Engineer: This site on the chromosome replication initiation inhibitor protein spans helices and loops, mixing greasy side chains with charged and polar groups. How does a nanobody cover such a surface while compensating for the water it displaces?

The target sequence is: MRAGFKKINTFLMVVETGSFEEAAKRLYITPSAVSLRLSSLENEVGEKLILRRRPCVPTAKGEIFYQYALALREVKLQLDNAFNSKAADDK

The starting nanobody is: EVQLVESGGRLVRTGGSLRLSCAASGYTVSDFNHGWFRQAPGKEREVVAAIQGIRGKTWYADSVKGRFTISRDNAKNTVYLQMNSLKPEDTAVYYCARGVMLRSGGGYRVRAFYWGQGTQVTVSS

Here is the predicted structure of the unmutated complex.
Amino acid sequence: MRAGFKKINTFLMVVETGSFEEAAKRLYITPSAVSLRLSSLENEVGEKLILRRRPCVPTAKGEIFYQYALALREVKLQLDNAFNSKAADDK
Amino acid sequence: EVQLVESGGRLVRTGGSLRLSCAASGYTVSDFNHGWFRQAPGKEREVVAAIQGIRGKTWYADSVKGRFTISRDNAKNTVYLQMNSLKPEDTAVYYCARGVMLRSGGGYRVRAFYWGQGTQVTVSS
Repeated sequence: MRAGFKKINTFLMVVETGSFEEAAKRLYITPSAVSLRLSSLENEVGEKLILRRRPCVPTAKGEIFYQYALALREVKLQLDNAFNSKAADDK
Repeated sequence: EVQLVESGGRLVRTGGSLRLSCAASGYTVSDFNHGWFRQAPGKEREVVAAIQGIRGKTWYADSVKGRFTISRDNAKNTVYLQMNSLKPEDTAVYYCARGVMLRSGGGYRVRAFYWGQGTQVTVSS
């Protein structure tokens, strides 16, 4: 479960930047690691979420997943703030 | 096939009101994020308002806050933009879009996955 937020954040970064390379840069990991996290996430979901092209765009299922992923990130930030945790939106 | 068809753009006087419609086909509007963008002559396209699919959370550019309302009717599969207290600077082609992107730090990017053809809104003095 906690590993799911890492993969979900990676997905969000790819969608928001349109680039595996830019997402990797912002996450301080390699593009290969980004690709592995996305493939693992897609296997867990049972659906393709990203069309791998330039720029990267989500599939229709990827767009649906994106909306839930955004909601999860917002709730997690609210949860972290409610318990005076280190700010999750700083990474 | 995904289609977005805007309608309702017309000439209106300053202070007037207008409602734009965005009829969607090929998908269910409540499953996706939507936004209204506008582009005035000689200006860059800008995001005006957005609505999240699954939560219905809305967002507005500061320039339209309190005057414009984005909404949707899931039964008609349509997204709306209600524009009140219109000003000449609201003159633009208005575009409906699906798949609008949240910007870090709030707001939305001028980027979306699908675009309509646009509808002209002209606000006269």

Analyst: We can compare each design with the best so far, the reference. All structures and binding outcomes here are computed, not measured. Numbering runs sequentially along each chain, without an antibody scheme, and residues are the binder's unless we assign them to the target.

Engineer: Gln52 in CDR2 grazes target Glu74, and Arg111 in CDR3 hydrogen-bonds to the backbone of target Val15. Does pairing Gln52Asn with Arg111Tyr sacrifice predicted binding strength?

Analyst: Yes, predicted strength is sacrificed, and no reliable pose emerges. Losing the arginine's bond may matter, but the two changes cannot be separated here.

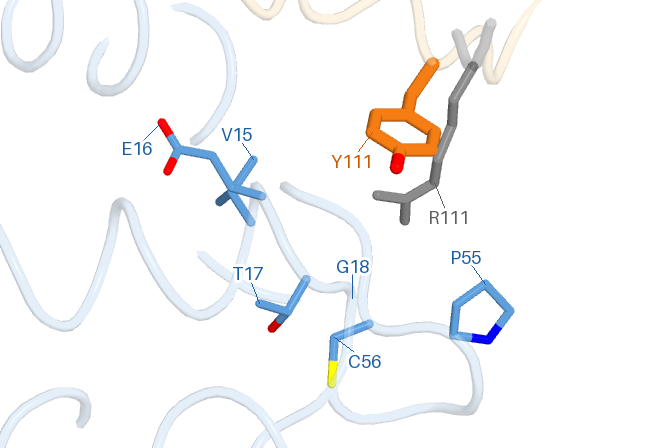
Arg111Tyr near target Val15, Glu16 and Cys56, with the old side chain gray, the new one orange and target residues blue. Here and below, any dashes link polar atoms that lie close in one sampled model; the text follows the consensus of the predictions, so the two can differ.

Engineer: Phe32 in CDR1 rests against target Glu63 and Ile64. Is Phe32Val deleterious to binding?

Analyst: Yes, it is predicted to be deleterious, and the binder's placement becomes uncertain. Valine is also hydrophobic, but probably too short to cover the helix as the ring does.

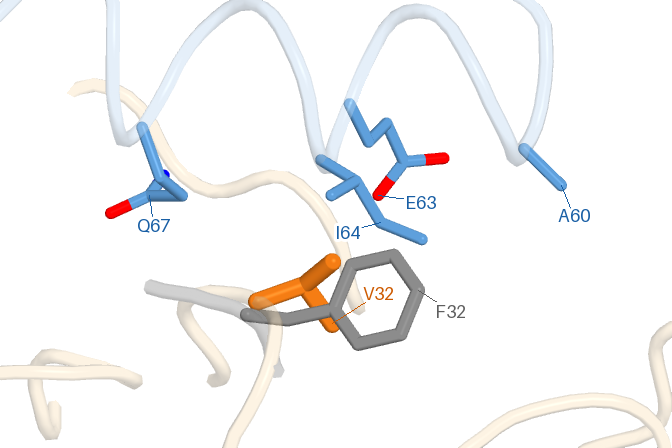
Phe32Val beside target Ala60, Glu63, Ile64 and Gln67.

Engineer: Phe113 in CDR3 lies against target Val57, Pro58 and Glu63. Could Phe113Asn weaken the interaction?

Analyst: Unlikely; it is expected to stay similar, so the reference stands. Asparagine gives up the loop contacts but touches and hydrogen-bonds to target Glu63. Elsewhere, Asn33 leaves target Gln67, while Met101, Leu102 and Ser104 gain contacts with target Pro58, Leu70 and Arg26, respectively. These trades may cancel out.

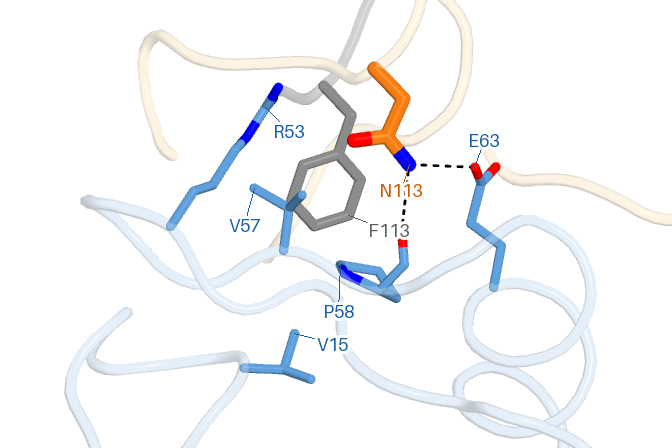
Phe113Asn with target Val57, Pro58 and Glu63.

Engineer: In the reference, Asn33 in CDR1 leans on target Gln67. Does Asn33Pro sacrifice modelled strength?

Analyst: Yes, modelled strength falls, with no dependable pose. Proline restricts the backbone and removes its amide hydrogen, which may distort CDR1.

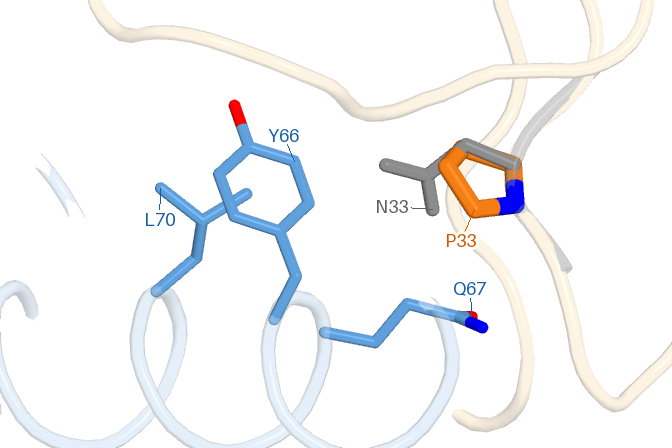
Asn33Pro laid onto the earlier pose, near target Tyr66, Gln67 and Leu70.

Engineer: Gly99 in CDR3 only brushes target Glu63. Is Gly99Tyr deleterious?

Analyst: Yes, deleterious in the prediction, which finds no convincing arrangement for the complex. There may be too little room for a ring where glycine sits.

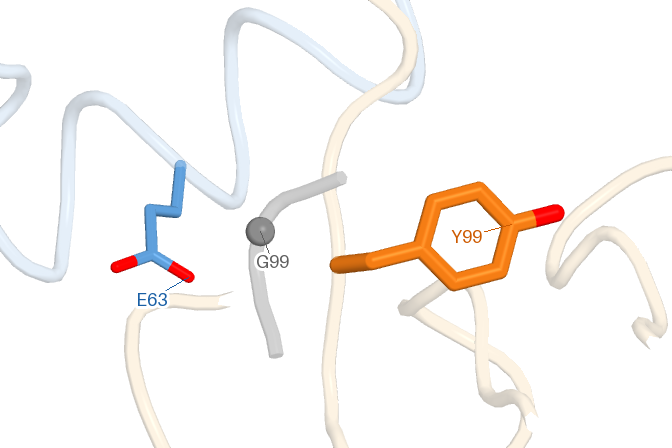
Gly99Tyr next to target Glu63.

Engineer: Its neighbour Arg98 forms a salt bridge with target Glu63. Could Arg98Ala weaken the interaction?

Analyst: Yes, weakening is expected, and the pose is in doubt. A methyl group cannot pair with a carboxylate, so the missing bridge is the likely cause.

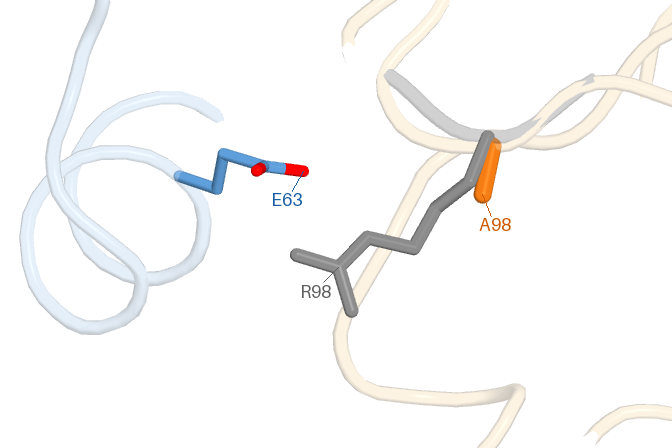
Arg98Ala superimposed on the earlier pose, with target Glu63.

Engineer: Leu102 in CDR3 makes a backbone hydrogen bond with target Tyr66. Does Leu102Ile sacrifice computed strength?

Analyst: No, computed strength improves, and this design becomes the reference. Isoleucine's contact is instead with target Glu16. Branching closer to the backbone may present its hydrocarbon surface better to the glutamate's carbon stem.

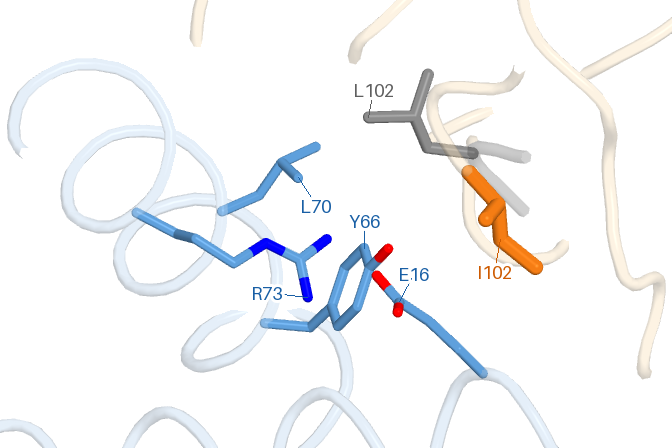
Leu102Ile among target Glu16, Tyr66, Leu70 and Arg73.

Engineer: Arg98Ser puts a small polar residue in place of the arginine bridging to target Glu63. Is that deleterious?

Analyst: Yes, the predicted harm is large, and no trustworthy pose remains. Serine, like alanine, lacks both reach and positive charge, and a hydroxyl apparently cannot substitute.

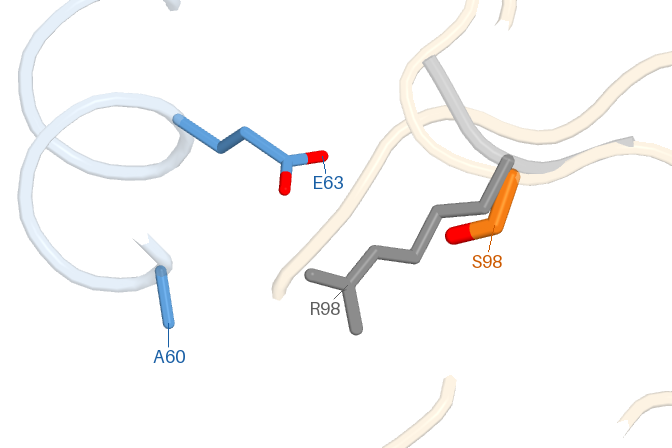
Arg98Ser laid onto the earlier pose, beside target Ala60 and Glu63.

Engineer: Ile102 now sits against target Glu16. Could Ile102Tyr weaken the interaction?

Analyst: Unlikely; it is predicted to strengthen it, and Tyr102 is carried forward. The ring touches both Glu16 and Leu70 of the target. Arg111 also gains contact with target Glu16, although Met101 loses a backbone hydrogen bond to target Tyr66. Spanning two helical segments plausibly outweighs that loss.

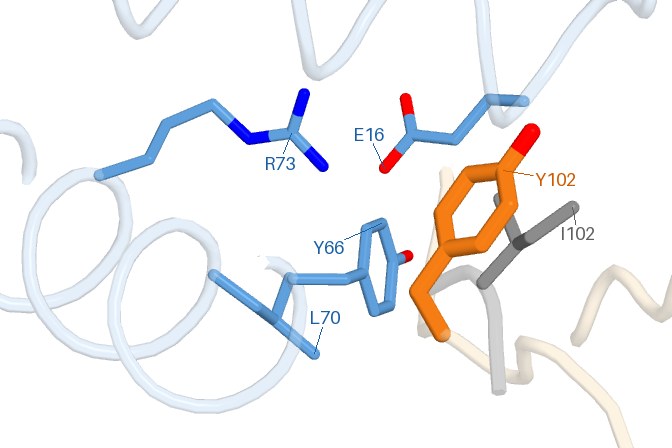
Ile102Tyr with target Glu16, Tyr66, Leu70 and Arg73.

Engineer: Phe113 still covers target Val57, Pro58 and Glu63. Does Phe113His sacrifice predicted strength?

Analyst: Yes, predicted strength drops. Histidine keeps only target Val57, and Arg111 loses a bond to the backbone of target Cys56, despite new contacts from Val100, Met101 and Arg111 itself. Since asparagine is tolerated in an earlier reference, polarity alone is a poor explanation. Histidine may suffer because it sheds packing without bonding to target Glu63.

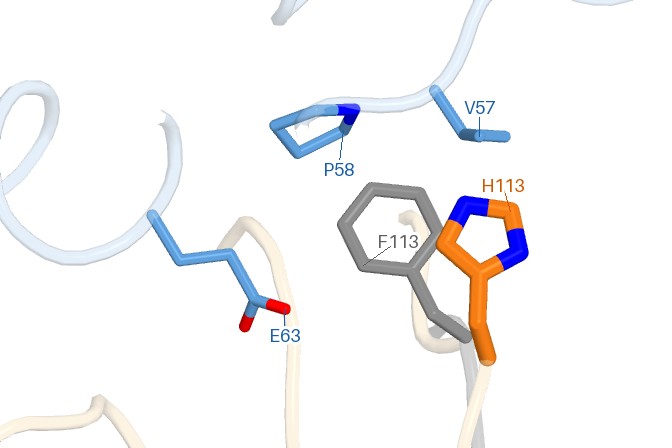
Phe113His near target Val57, Pro58 and Glu63.

Engineer: Back at Gly99, on the fringe of target Glu63, is Gly99Asp deleterious?

Analyst: Yes, severely so in the prediction, with no credible placement. Alongside the tyrosine result, this suggests a need for glycine's small size or backbone freedom. Repulsion between the two carboxylates could add to the cost.

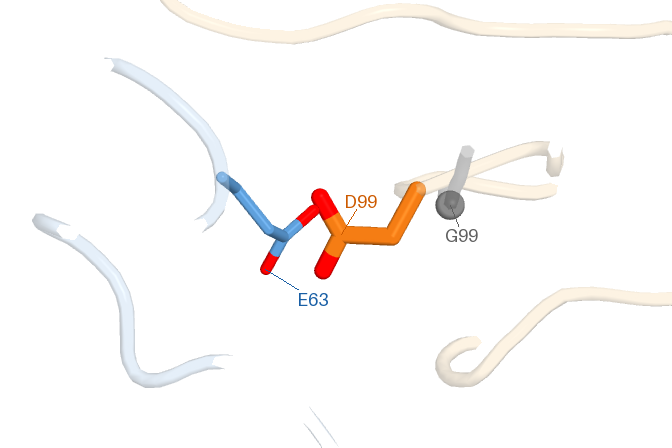
Gly99Asp overlaid on the earlier pose, beside target Glu63.

Engineer: Arg111 now touches target Glu16 and hydrogen-bonds to the backbones of target Val15 and Cys56. Could Arg111Val weaken the interaction?

Analyst: Yes, the modelled interaction weakens. Valine merely skims target Glu16, and Gly53 loses its backbone bond to target Gln67. Arginine probably suits this spot because its long side chain delivers hydrogen-bond donors to separate backbone carbonyls.

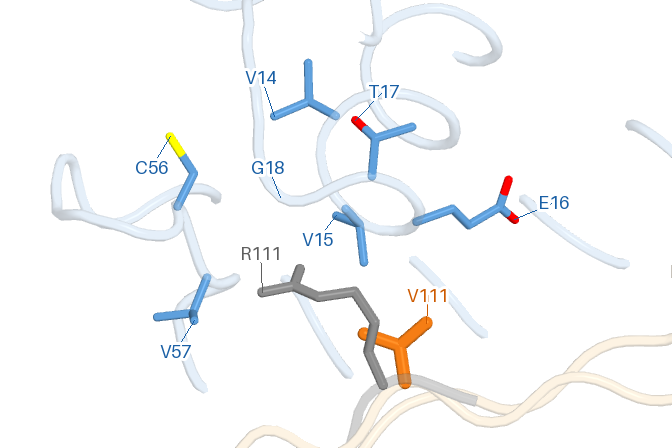
Arg111Val with target Val15, Glu16 and Cys56.

Engineer: Ser104 in CDR3 has no persistent contact with the target. Does Ser104Gly sacrifice computed strength?

Analyst: No, computed strength is preserved. Glycine finds no regular partner either, so the hydroxyl seems dispensable. The reference keeps serine.

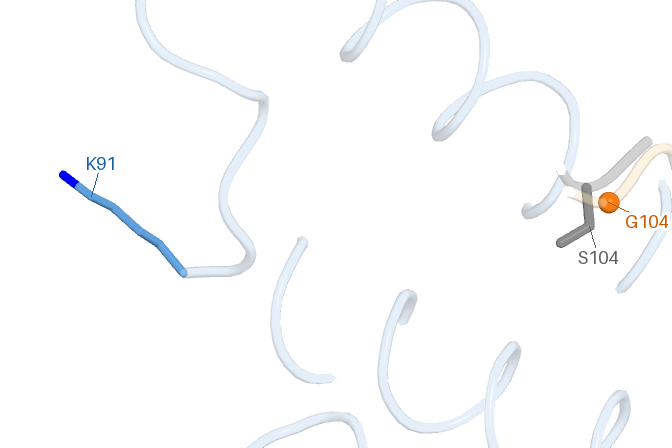
Ser104Gly shown with target Lys91.

Engineer: Lys57 in CDR2 forms a salt bridge with target Glu74. Is Lys57Arg deleterious?

Analyst: No, it is predicted to be neutral. Arginine makes the same bridge, suggesting that either positive group serves. Lysine stays.

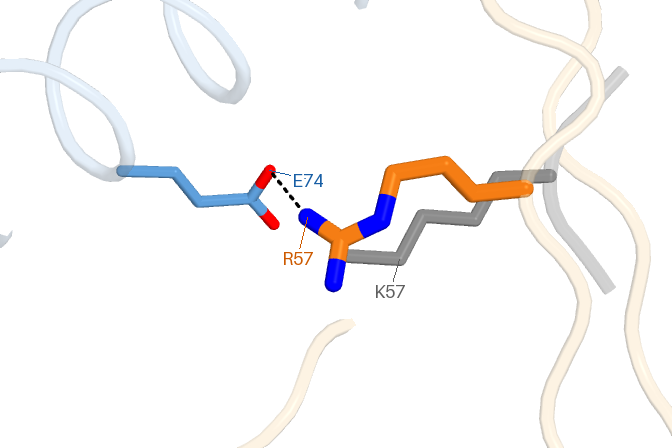
Lys57Arg beside target Glu74.

Engineer: Gly105 in CDR3 makes no lasting contact with the target. Could Gly105Leu weaken the interaction?

Analyst: Unlikely; it is expected to stay similar, and the change is not kept. Leucine does not settle on the target either, so its added hydrophobic surface presumably goes unused.

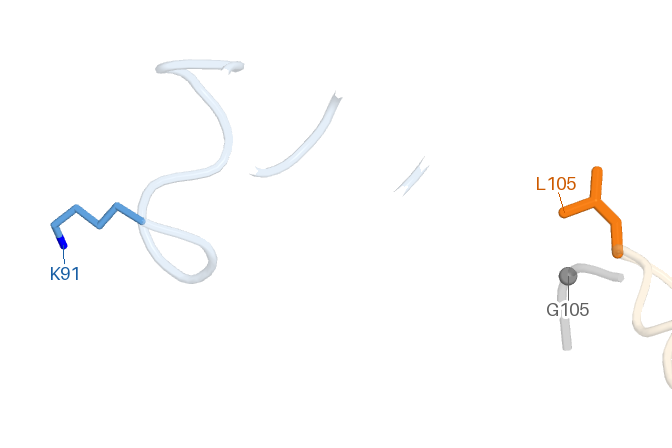
Gly105Leu shown with target Lys91.

Engineer: In CDR2, Gly53 and Ile54 both make backbone hydrogen bonds to target Gln67, and Ile54 nestles against target Gln67 and Tyr68. Does Gly53Trp with Ile54Gln sacrifice modelled strength?

Analyst: Yes, modelled strength falls sharply. Neither new residue holds a contact, and the binder shifts. Phe32, Asn33 and Arg55 part from target Ile64, Gln67 and Ala71, respectively, while CDR3 gains contacts with target Gln67 and Val15. Tryptophan's bulk, the loss of isoleucine's packing, or both could be responsible.

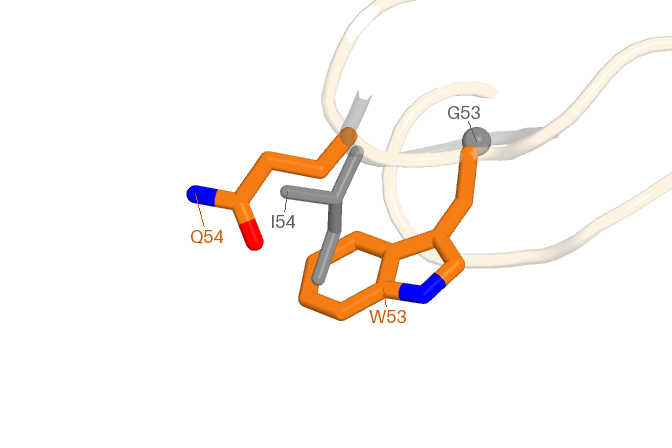
Gly53Trp and Ile54Gln, with the old binder laid onto the new pose.

Engineer: In the reference, Asn33 touches target Gln67, and Arg55 in CDR2 touches target Ala71. Is Asn33Gly with Arg55Phe deleterious?

Analyst: No; the pair is predicted to be advantageous, and both enter the reference. Phe55 spreads across target Gln67, Tyr68 and Ala71, while Gly33 scarcely reaches target Gln67 and Arg111 stops packing against target Glu16. The ring's broader coverage is a plausible reason, but glycine may also ease the fit, and neither change is isolated.

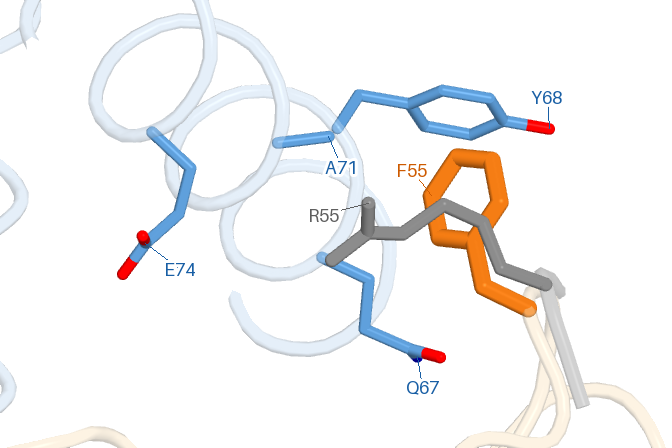
Arg55Phe with target Gln67, Tyr68, Ala71 and Glu74.

Engineer: Phe55 covers that helical patch, while Ser104 still lacks a consistent partner. Could Phe55Leu with Ser104Gly weaken the interaction?

Analyst: Yes, weakening is predicted. Leucine retains only target Ala71, and Asp31 and Ile54 lose their backbone bonds to target Gln67. Because Ser104Gly alone is neutral in the previous reference, losing the ring is the likelier cause.

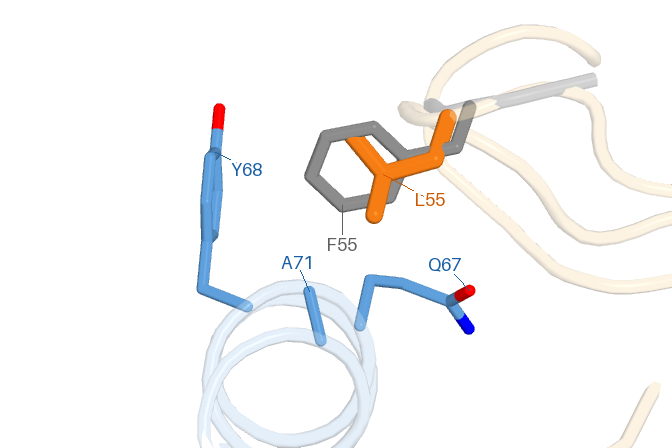
Phe55Leu beside target Gln67, Tyr68 and Ala71.

Engineer: Val100 in CDR3 tucks against target Val15 and Tyr66. Does Val100Asn sacrifice predicted strength?

Analyst: Yes, a great deal of predicted strength is lost. Asparagine still meets target Tyr66 but no longer target Val15. Its amide probably gives up water in this hydrophobic spot without gaining hydrogen bonds in return.

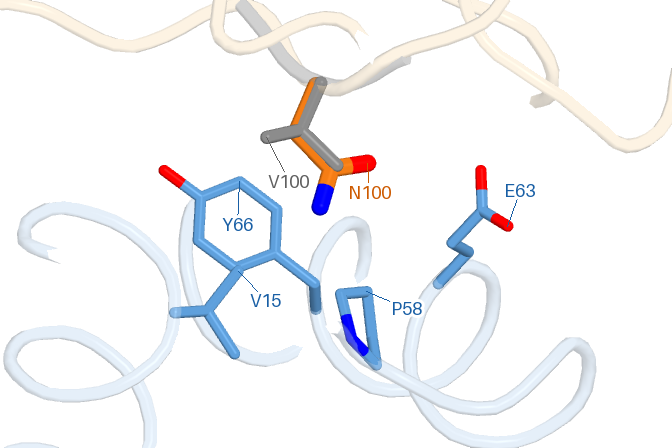
Val100Asn among target Val15, Pro58, Glu63 and Tyr66.

Engineer: Which design comes out best overall?

Analyst: The one carrying Asn33Gly, Arg55Phe and Leu102Tyr. Its predicted binding is far better than the start's, and its interface is modelled with confidence.

Its sequence is: EVQLVESGGRLVRTGGSLRLSCAASGYTVSDFGHGWFRQAPGKEREVVAAIQGIFGKTWYADSVKGRFTISRDNAKNTVYLQMNSLKPEDTAVYYCARGVMYRSGGGYRVRAFYWGQGTQVTVSS

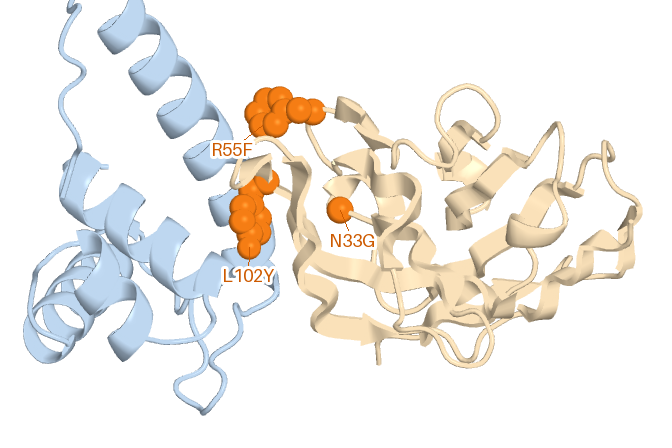
The whole final complex, with the target pale blue, the binder pale orange and side chains that differ from the start as orange spheres.

Engineer: What does this target want from a binder?

Analyst: The predictions favor aromatic rings along its helical surface: Phe32 on target Ala60, Glu63 and Ile64; Phe55, introduced together with Gly33, on target Gln67, Tyr68 and Ala71; and Tyr102 across target Glu16 and Leu70, with a hydrogen bond to that glutamate's backbone. They also favor nonpolar Val100 against target Val15 and Tyr66. Phe113 covers target Val57, Pro58 and Glu63, although asparagine does about as well in the starting design.

The preferred polar contacts are specific. Arg98 pairs with target Glu63, Arg111 reaches the backbones of target Val15 and Cys56, and Asp31, Gly53 and Ile54 make backbone bonds to target Gln67. Position 57 accepts lysine or arginine, and positions 104 and 105 tolerate the changes tried.

The predictions argue against shortening Arg98 or Arg111, trading the rings at 32 or 55 for smaller aliphatic groups, and replacing Gly53 and Ile54 together with bulky and polar residues. They also disfavor proline at 33, histidine at 113, a polar amide at 100, and bulk or negative charge at 99.